Mutating a minibinder against a Puniceispirillum protein-tyrosine-phosphatase

The target is a protein-tyrosine-phosphatase from Puniceispirillum: MSIDKPFWNRLDIASLDGADKTGNLGAVLLASCPGLRAHSTATDSDIKDDVERLAAAGADFVLSLIEADDRTRLGVTALDDMIAAVGLENASFPIRDHGVPPKEQTTELEQLLDGVEARIRNGKTIVIHCQAGLGRTGMIAGILLRRFGIDGETAIKTIRQIRLGSIETSAQEDFVKGWG

The starting minibinder is: MEEMIAVFSPEARKLAKGVYEVIKDRPRALKLFLAIAKESKGDPELADESLDRLLIRYLSPKKIEAYKKYMQ

Here is the predicted structure of the unmutated complex.
């Protein structure tokens, strides 16, 4: 396990059959939370290094799906400050671990994804992360693929091929399939 | 068992064995481990990367240290 290897996988919507390719499509990076290490407790230096690696990989915008409790538990309370320090934009849409967005947040989620989609169509690279970049991250990436015209079953399959273990629960799977 | 472990690079197999032994009774972690073994499609680099994500998802650094003794 090497710190030099990417902690993200790249999803190129432009390469997907059946996707709506209007615009100059940027990429999506499906990532674990910056700063997390398999072998040690995260430090502020680890967070800074990982955020700089995302910027060097061409990231323009970070969507964080972790809750405030997650940030405390994982030791990543400095994350937003570190993202801002390298000049990246970010937004937060907290989702309960192993969960799905609550129904009352549907409009907020759609508005957020409108902005994400517009960035992608303008050539921007978007990072989506939760803790390990699997459940919540895979679910939101699946919704995003649905917005680009890919059906739910194909979206789930595509994301799992790119990042093994993505979309961890049947509720998350159903959320992707039932979107729209 | 050894067929599942063989999907990993030779360098990662001891760790993978130790991880399996600790997580095999934890349903969500076991599900991910089995998915790595089944879906890596003979790509050890993909298997190794996916194991790293399993560790981040389900295992604390202290528990990983305990696994290392099984690699002796």
């Amino acid at each position: 396990m090497s710190i030099d290897k990417p902690f993200w996988n790249r999803l190129d919507i432009a390469s997907l059959d059946g996707a709506d390719k209007t615009g100059n499509l940027g990429a999506v990076l499906l990532a674990s939370c910056p700063g997390l290490r398999a072998h040690s407790t995260a430090t502020d230096s680890d967070i800074k290094d990982d955020v700089e690696r995302l910027a060097a990989a061409g990231a323009d915008f970070v969507l964080s799906l972790i809750e405030a409790d997650d940030r405390t538990r994982l030791g990543v309370t400095a994350l937003d400050d570190m993202i801002a320090a390298v000049g990246l934009e970010n937004a937060s849409f907290p989702i309960r671990d192993h969960g799905v967005p609550p129904k009352e947040q549907t409009t907020e989620l759609e508005q957020l994804l409108d902005g994400v989609e517009a960035r992608i169509r303008n050539g921007k690279t978007i990072v989506i992360h939760c803790q390990a970049g699997l459940g919540r991250t895979g679910m939101i990436a699946g919704i995003l693929l649905r917005r680009f015209g890919i059906d739910g079953e194909t979206a789930i399959k595509t994301i799992r091929q790119i990042r093994l273990g993505s979309i961890e629960t049947s509720a998350q799977e159903d959320f992707v399939k039932g979107w729209g | 068992m050894e067929e599942m472990i063989a999907v990993f690079s030779p360098e990662a197999r001891k760790l993978a064995k130790g991880v399996y032994e600790v997580i095999k009774d934890r349903p969500r972690a076991l599900k991910l481990f089995l998915a790595i073994a089944k879906e890596s499609k003979g790509d050890p680099e993909l298997a190794d990367e996916s194991l790293d994500r399993l560790l981040i998802r389900y295992l604390s650094p202290k528990k990983i240290e305990a696994y290392k003794k099984y690699m002796q």

Every structure and outcome here is a computed prediction, not an assay measurement.

Is L32I+S50T+R53K+I56V a help, a hindrance or neither for binding, with the starting design as the baseline? A large hindrance, by prediction. In the baseline, binder I56 rests against target L36, A38 and A132, R53 hydrogen-bonds to target N9, and S50 and, faintly, L32 touch target L164. The mutant cannot be placed reliably, so even conservative mutations can be costly together.

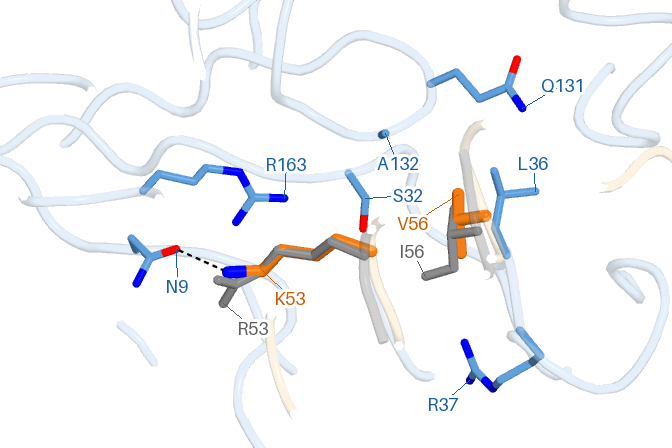
I56V and R53K near target N9, L36, A132 and R163, with old side chains gray, new ones orange and target residues blue. Dashes in these pictures mark polar contacts in a single prediction; only those that persist from model to model count as bonds in the text.

Would the I36M+E39I+K41H+R57K mutant bind less well than the baseline? Yes, it is predicted to bind far less well. Binder R57 forms salt bridges with target D97 and E168, E39 and I36 lie by target L164, and K41 has no lasting contact. Lysine keeps the charge at 57, and with no trustworthy mutant complex, the cause stays open.

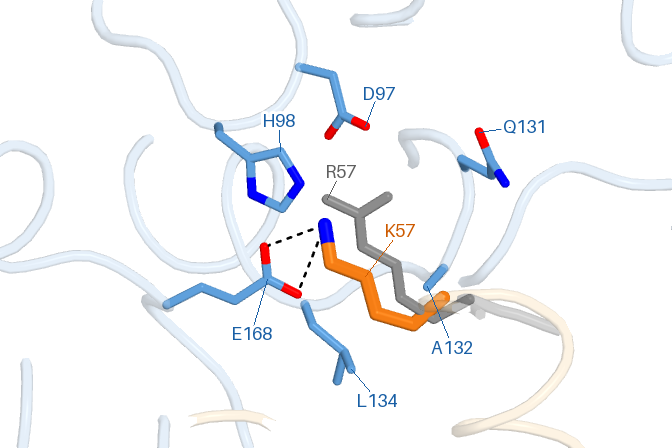
R57K beside target D97, H98 and E168.

Does S50Y+D52W+L55F+I56N bring about stronger binding than the baseline's? No, predicted binding weakens sharply, leaving no convincing arrangement. Three bulky aromatics enter the binder's fourth helix, facing target L164 and A38, while polar asparagine replaces the isoleucine against target L36. Crowding and lost hydrophobic contact are both plausible causes.

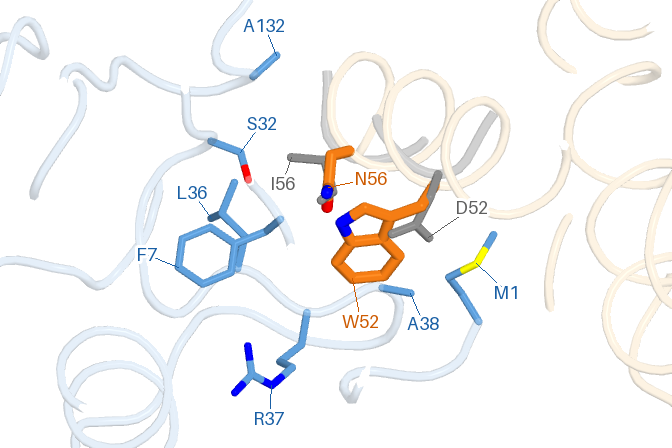
I56N and D52W near target M1, L36, A38 and A132.

Does the R53A+R57D mutant bind less or more avidly than the baseline? Far less avidly, as modelled, and its placement is uncertain. Alanine cannot make binder R53's hydrogen bond to target N9. Aspartate at 57 would face the acidic target residues D97 and E168, probably turning attraction into repulsion, though the two effects are not separated.

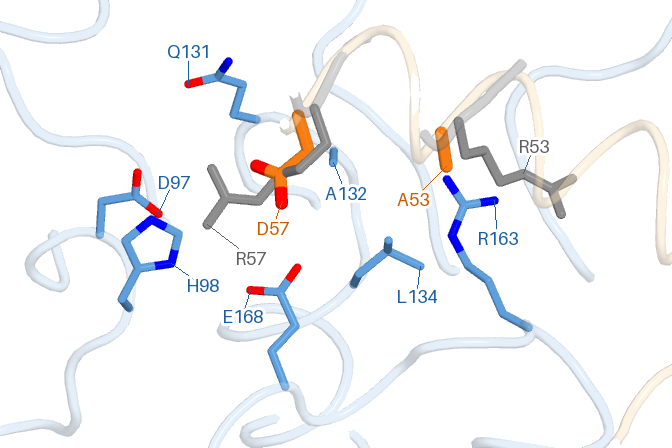
R57D and R53A with target D97, R163 and E168.

Is the L32V+I36V+R53T+L55F mutant a poorer binder than the baseline? Yes, it is expected to be much poorer, with no dependable bound structure. Binder L32 and I36 only graze target L164, R53 lies along target R163, and L55 covers target A38. Valine and threonine branch near the backbone and suit helices poorly, which may contribute.

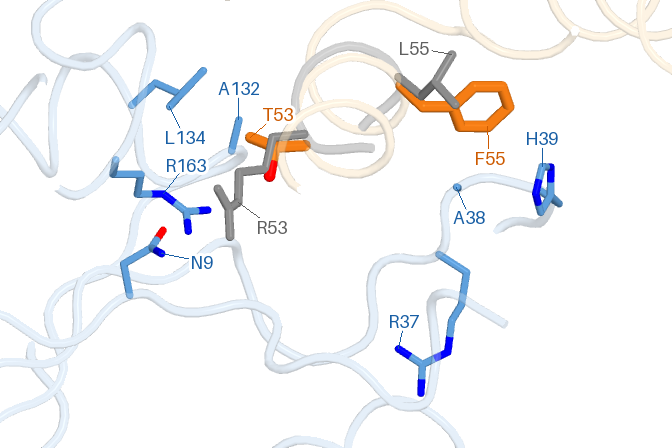
R53T and L55F near target N9, A38 and R163.

Is I36L+D52L an upgrade over the baseline for binding? No, it is a steep predicted downgrade. Binder I36 just brushes target L164, as D52 does target A38, yet the mutant has no well-defined position on the target. Such light contacts do not explain the loss.

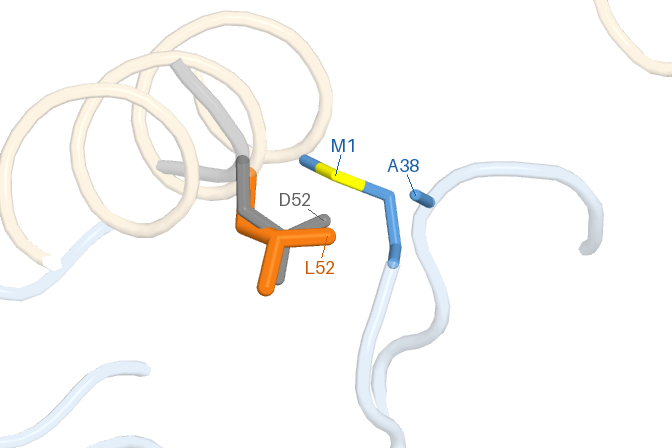
D52L beside target M1 and A38.

What is the verdict on R53K+Y58D: a help, a hindrance or neither? A major hindrance to computed binding, with no reliable complex to inspect. Lysine may miss binder R53's hydrogen bond to target N9. Binder Y58, in a loop, skims target E168, so aspartate there could add repulsion.

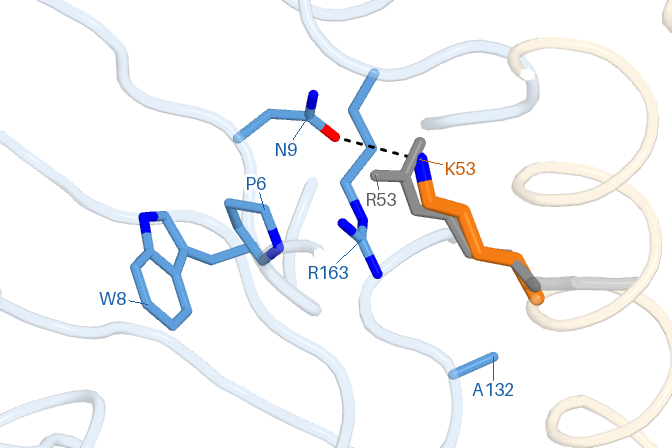
R53K near target P6, N9 and R163.

Would E39K+R53F+Y58Q+I64W bind less well than the baseline? Yes, far less well in the prediction, which settles on no clear arrangement. Phenylalanine cannot reproduce binder R53's hydrogen bond, the charge at 39 reverses beside target L164, and tryptophan adds bulk near target A38 and H39. With the loop tyrosine also replaced, no single mutation can be blamed.

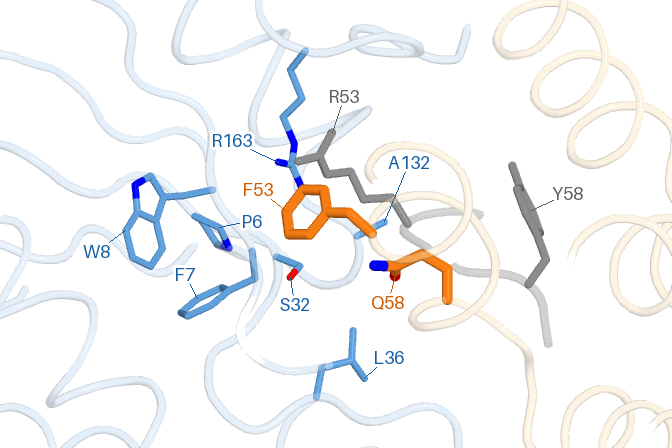
R53F and Y58Q with target F7, L36, A132 and R163.

Does K41G+I64L bring about stronger binding? No, modelled binding roughly matches the baseline's. Binder loop position 41 makes no lasting contact as lysine or glycine. In the fifth helix, L64 sits against target H39, which I64 only brushes, but the pair brings no net gain and is not kept.

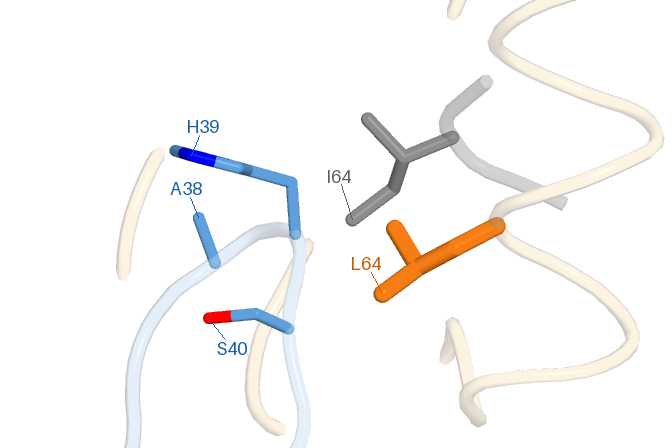
I64L near target A38, H39 and S40, with the old binder laid onto the new pose.

Does the L15M+Y58M mutant bind less or more avidly than the baseline? Less avidly, by prediction. Binder M15 grazes target H39, while position 58 loses its faint contact with target E168. Binder L59 and Y67 gain target L36 and H39, respectively, and P61 leaves target S40. These mixed shifts do not clearly explain the decline.

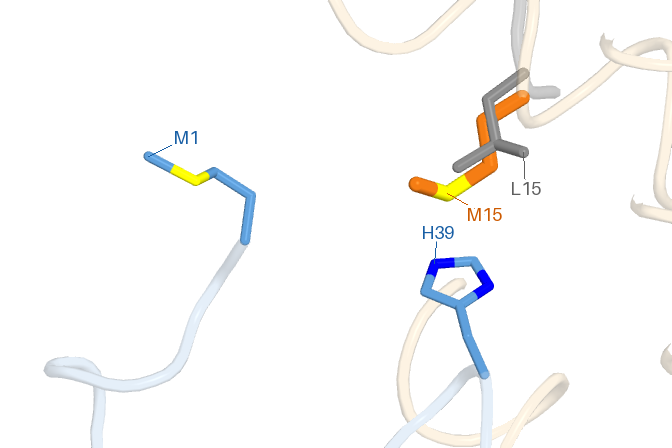
L15M near target M1 and H39.

Is E39W+I64G a poorer binder than the baseline? No, it is predicted to be about equivalent. Tryptophan leans on target L164 as the glutamate does. Glycine gives up light contact with target A38 and H39, while binder Y67 reaches that histidine and P61 meets target T41, perhaps compensating. The starting design remains the baseline.

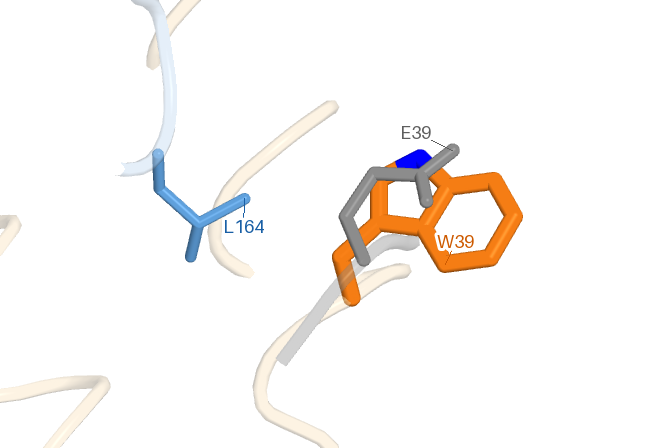
E39W beside target L164.

Is A35E+D43N+R57K+L59P an upgrade for binding? Yes, it is a predicted upgrade and becomes the baseline. Binder K57 keeps the salt bridges to target D97 and E168 and the hydrogen bond to target H98, and now also rests against that histidine. Lysine is therefore workable here, despite its earlier showing in other company. Binder E35 meets target L164, P59 skims target Q131, and N43 has no lasting contact. Binder Y67 gains target A38 and H39, while I56 leaves target A38 and P61 leaves target S40. The credit belongs to the whole set.

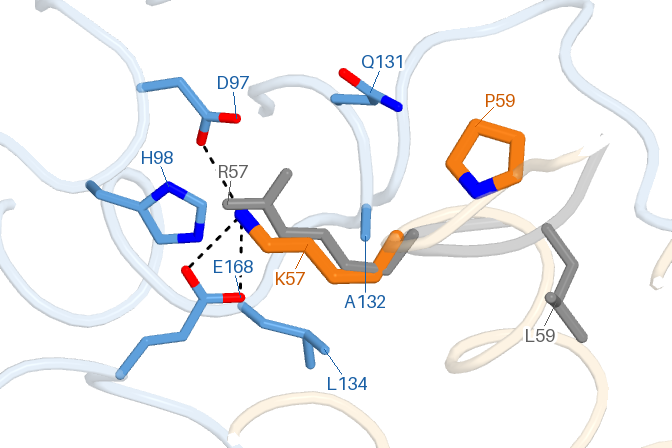
R57K and L59P with target D97, H98, Q131 and E168.

Is I56L+K63L a help, a hindrance or neither? A help to predicted binding, and both mutations join the baseline. Binder L56 retains contact with target L36 and R37 and the backbone hydrogen bond to target Q131, but drops target A132. Position 63 has no lasting contact either way. The contacts do not explain the gain, though leucine may suit the fourth helix better than isoleucine.

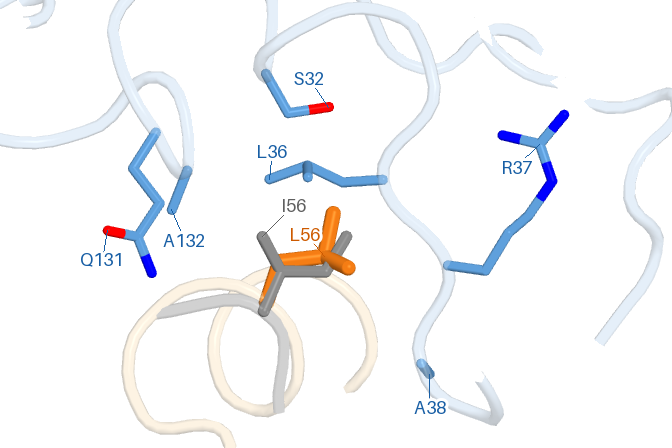
I56L among target L36, R37, Q131 and A132.

Would L56Y+P59V bind less well than the baseline? Yes, much less well, as computed, with no credible bound arrangement. Tyrosine may be too large for binder L56's place against target L36 and R37. Removing proline could also loosen the binder loop beside target Q131.

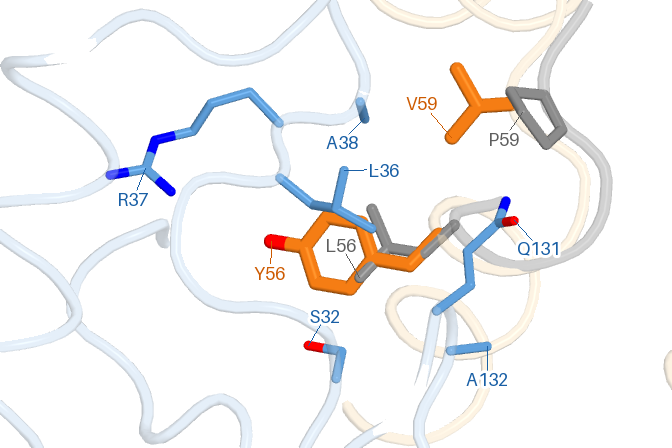
L56Y and P59V near target L36, R37 and Q131.

Does D52E+R53N bring about stronger binding than the baseline's? Yes, stronger binding is predicted, and the pair is carried forward. In the baseline, binder R53 hydrogen-bonds to the backbone of target P6 and lies against target F7, L134 and R163, putting two positive charges close together. Neutral N53 instead hydrogen-bonds to target R163, plausibly relieving repulsion. Binder E52 touches target M1 as D52 does, and may contribute too.

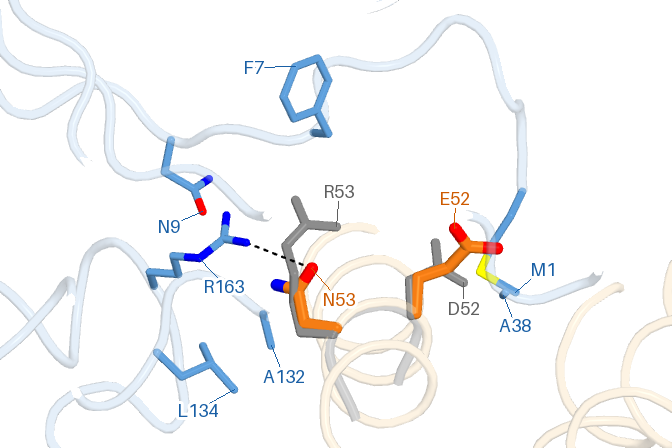
R53N and D52E with target M1, F7, L134 and R163.

Does E39K+L46V+K57R+M71I bind less or more avidly than the baseline? About equally avidly in the prediction, so the baseline stands. Binder R57 keeps both salt bridges and adds hydrogen bonds to target H98 and, through the backbone, Q131. Around target L164, binder K39 holds on and E35 gains contact, but V46 and S50 recede. Binder position 71 loses its faint touch on target M1, which L15 now meets, and E45 pairs with target K5. Gains and losses may cancel.

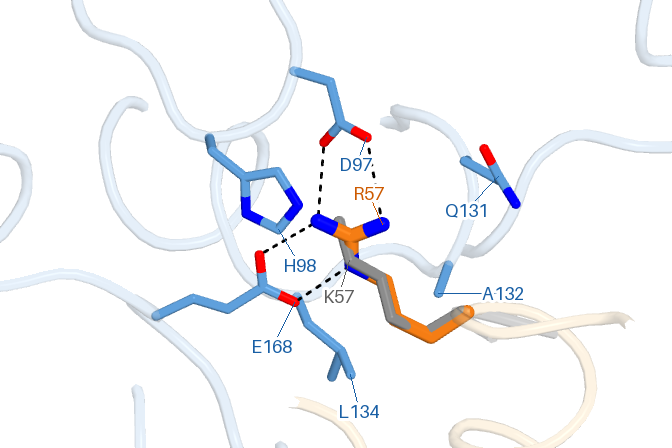
K57R beside target D97, H98, Q131 and E168.

Is L32M+E52F+L55Q+K68E a poorer binder than the baseline? Yes, it is predicted to be far poorer. Binder M32 and K57 settle against target L134, while F52 and Q55 still reach target M1 and A38, respectively. However, binder E68 only grazes target H39, where K68 rests firmly, and Y67 loses that histidine. A weaker hold there, or polar glutamine against the target's alanine, may be responsible.

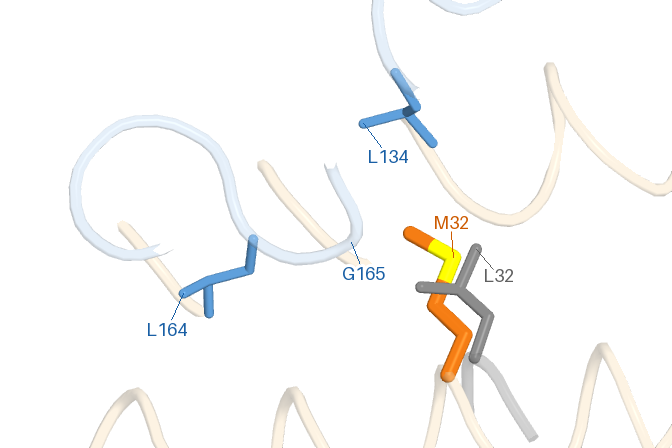
L32M near target L134, L164 and G165.

The best design overall carries A35E+D43N+D52E+R53N+I56L+R57K+L59P+K63L. Its interface is modelled with confidence, and it is predicted to bind far better than the starting design.

Its sequence is: MEEMIAVFSPEARKLAKGVYEVIKDRPRALKLFLEIAKESKGNPELADESLENLLLKYPSPKLIEAYKKYMQ

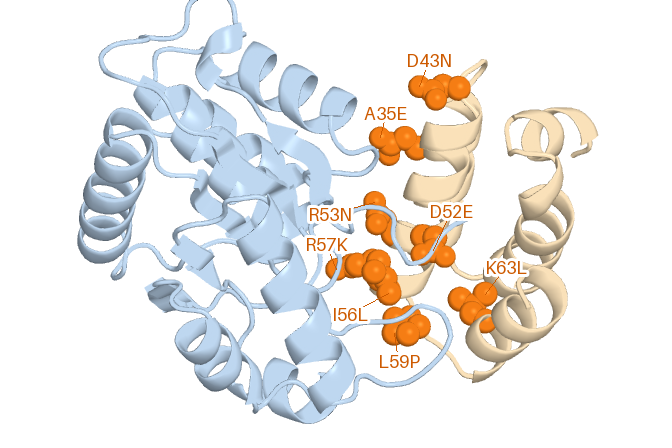
The whole final complex, with the target pale blue, the binder pale orange and side chains that differ from the start as orange spheres.

The predictions favor an interface built on the binder's fourth helix. Position 57 needs a positive side chain, lysine or arginine, for target D97 and E168. Position 56 suits a medium aliphatic residue such as leucine against target L36 and R37, with binder L55 over target A38. Neutral asparagine at 53, tested together with glutamate at 52, offers target R163 a hydrogen bond without a like charge. Around this core, binder R28 holds target H98 and E49 hydrogen-bonds to target N9. Binder positions 39, 46 and 50 surround target L164, with 39 accepting varied side chains, and binder I64, Y67 and K68 gather around target H39.

The predictions disfavor acids at binder positions 57 and 58, asparagine or tyrosine at 56, a crowd of aromatics on the fourth helix, and losing the hold of Y67 and K68 on target H39. Every mutant altering binder L32, I36 or L55 also fares badly. All these mutations come in combinations, so each warning is an inference about its position.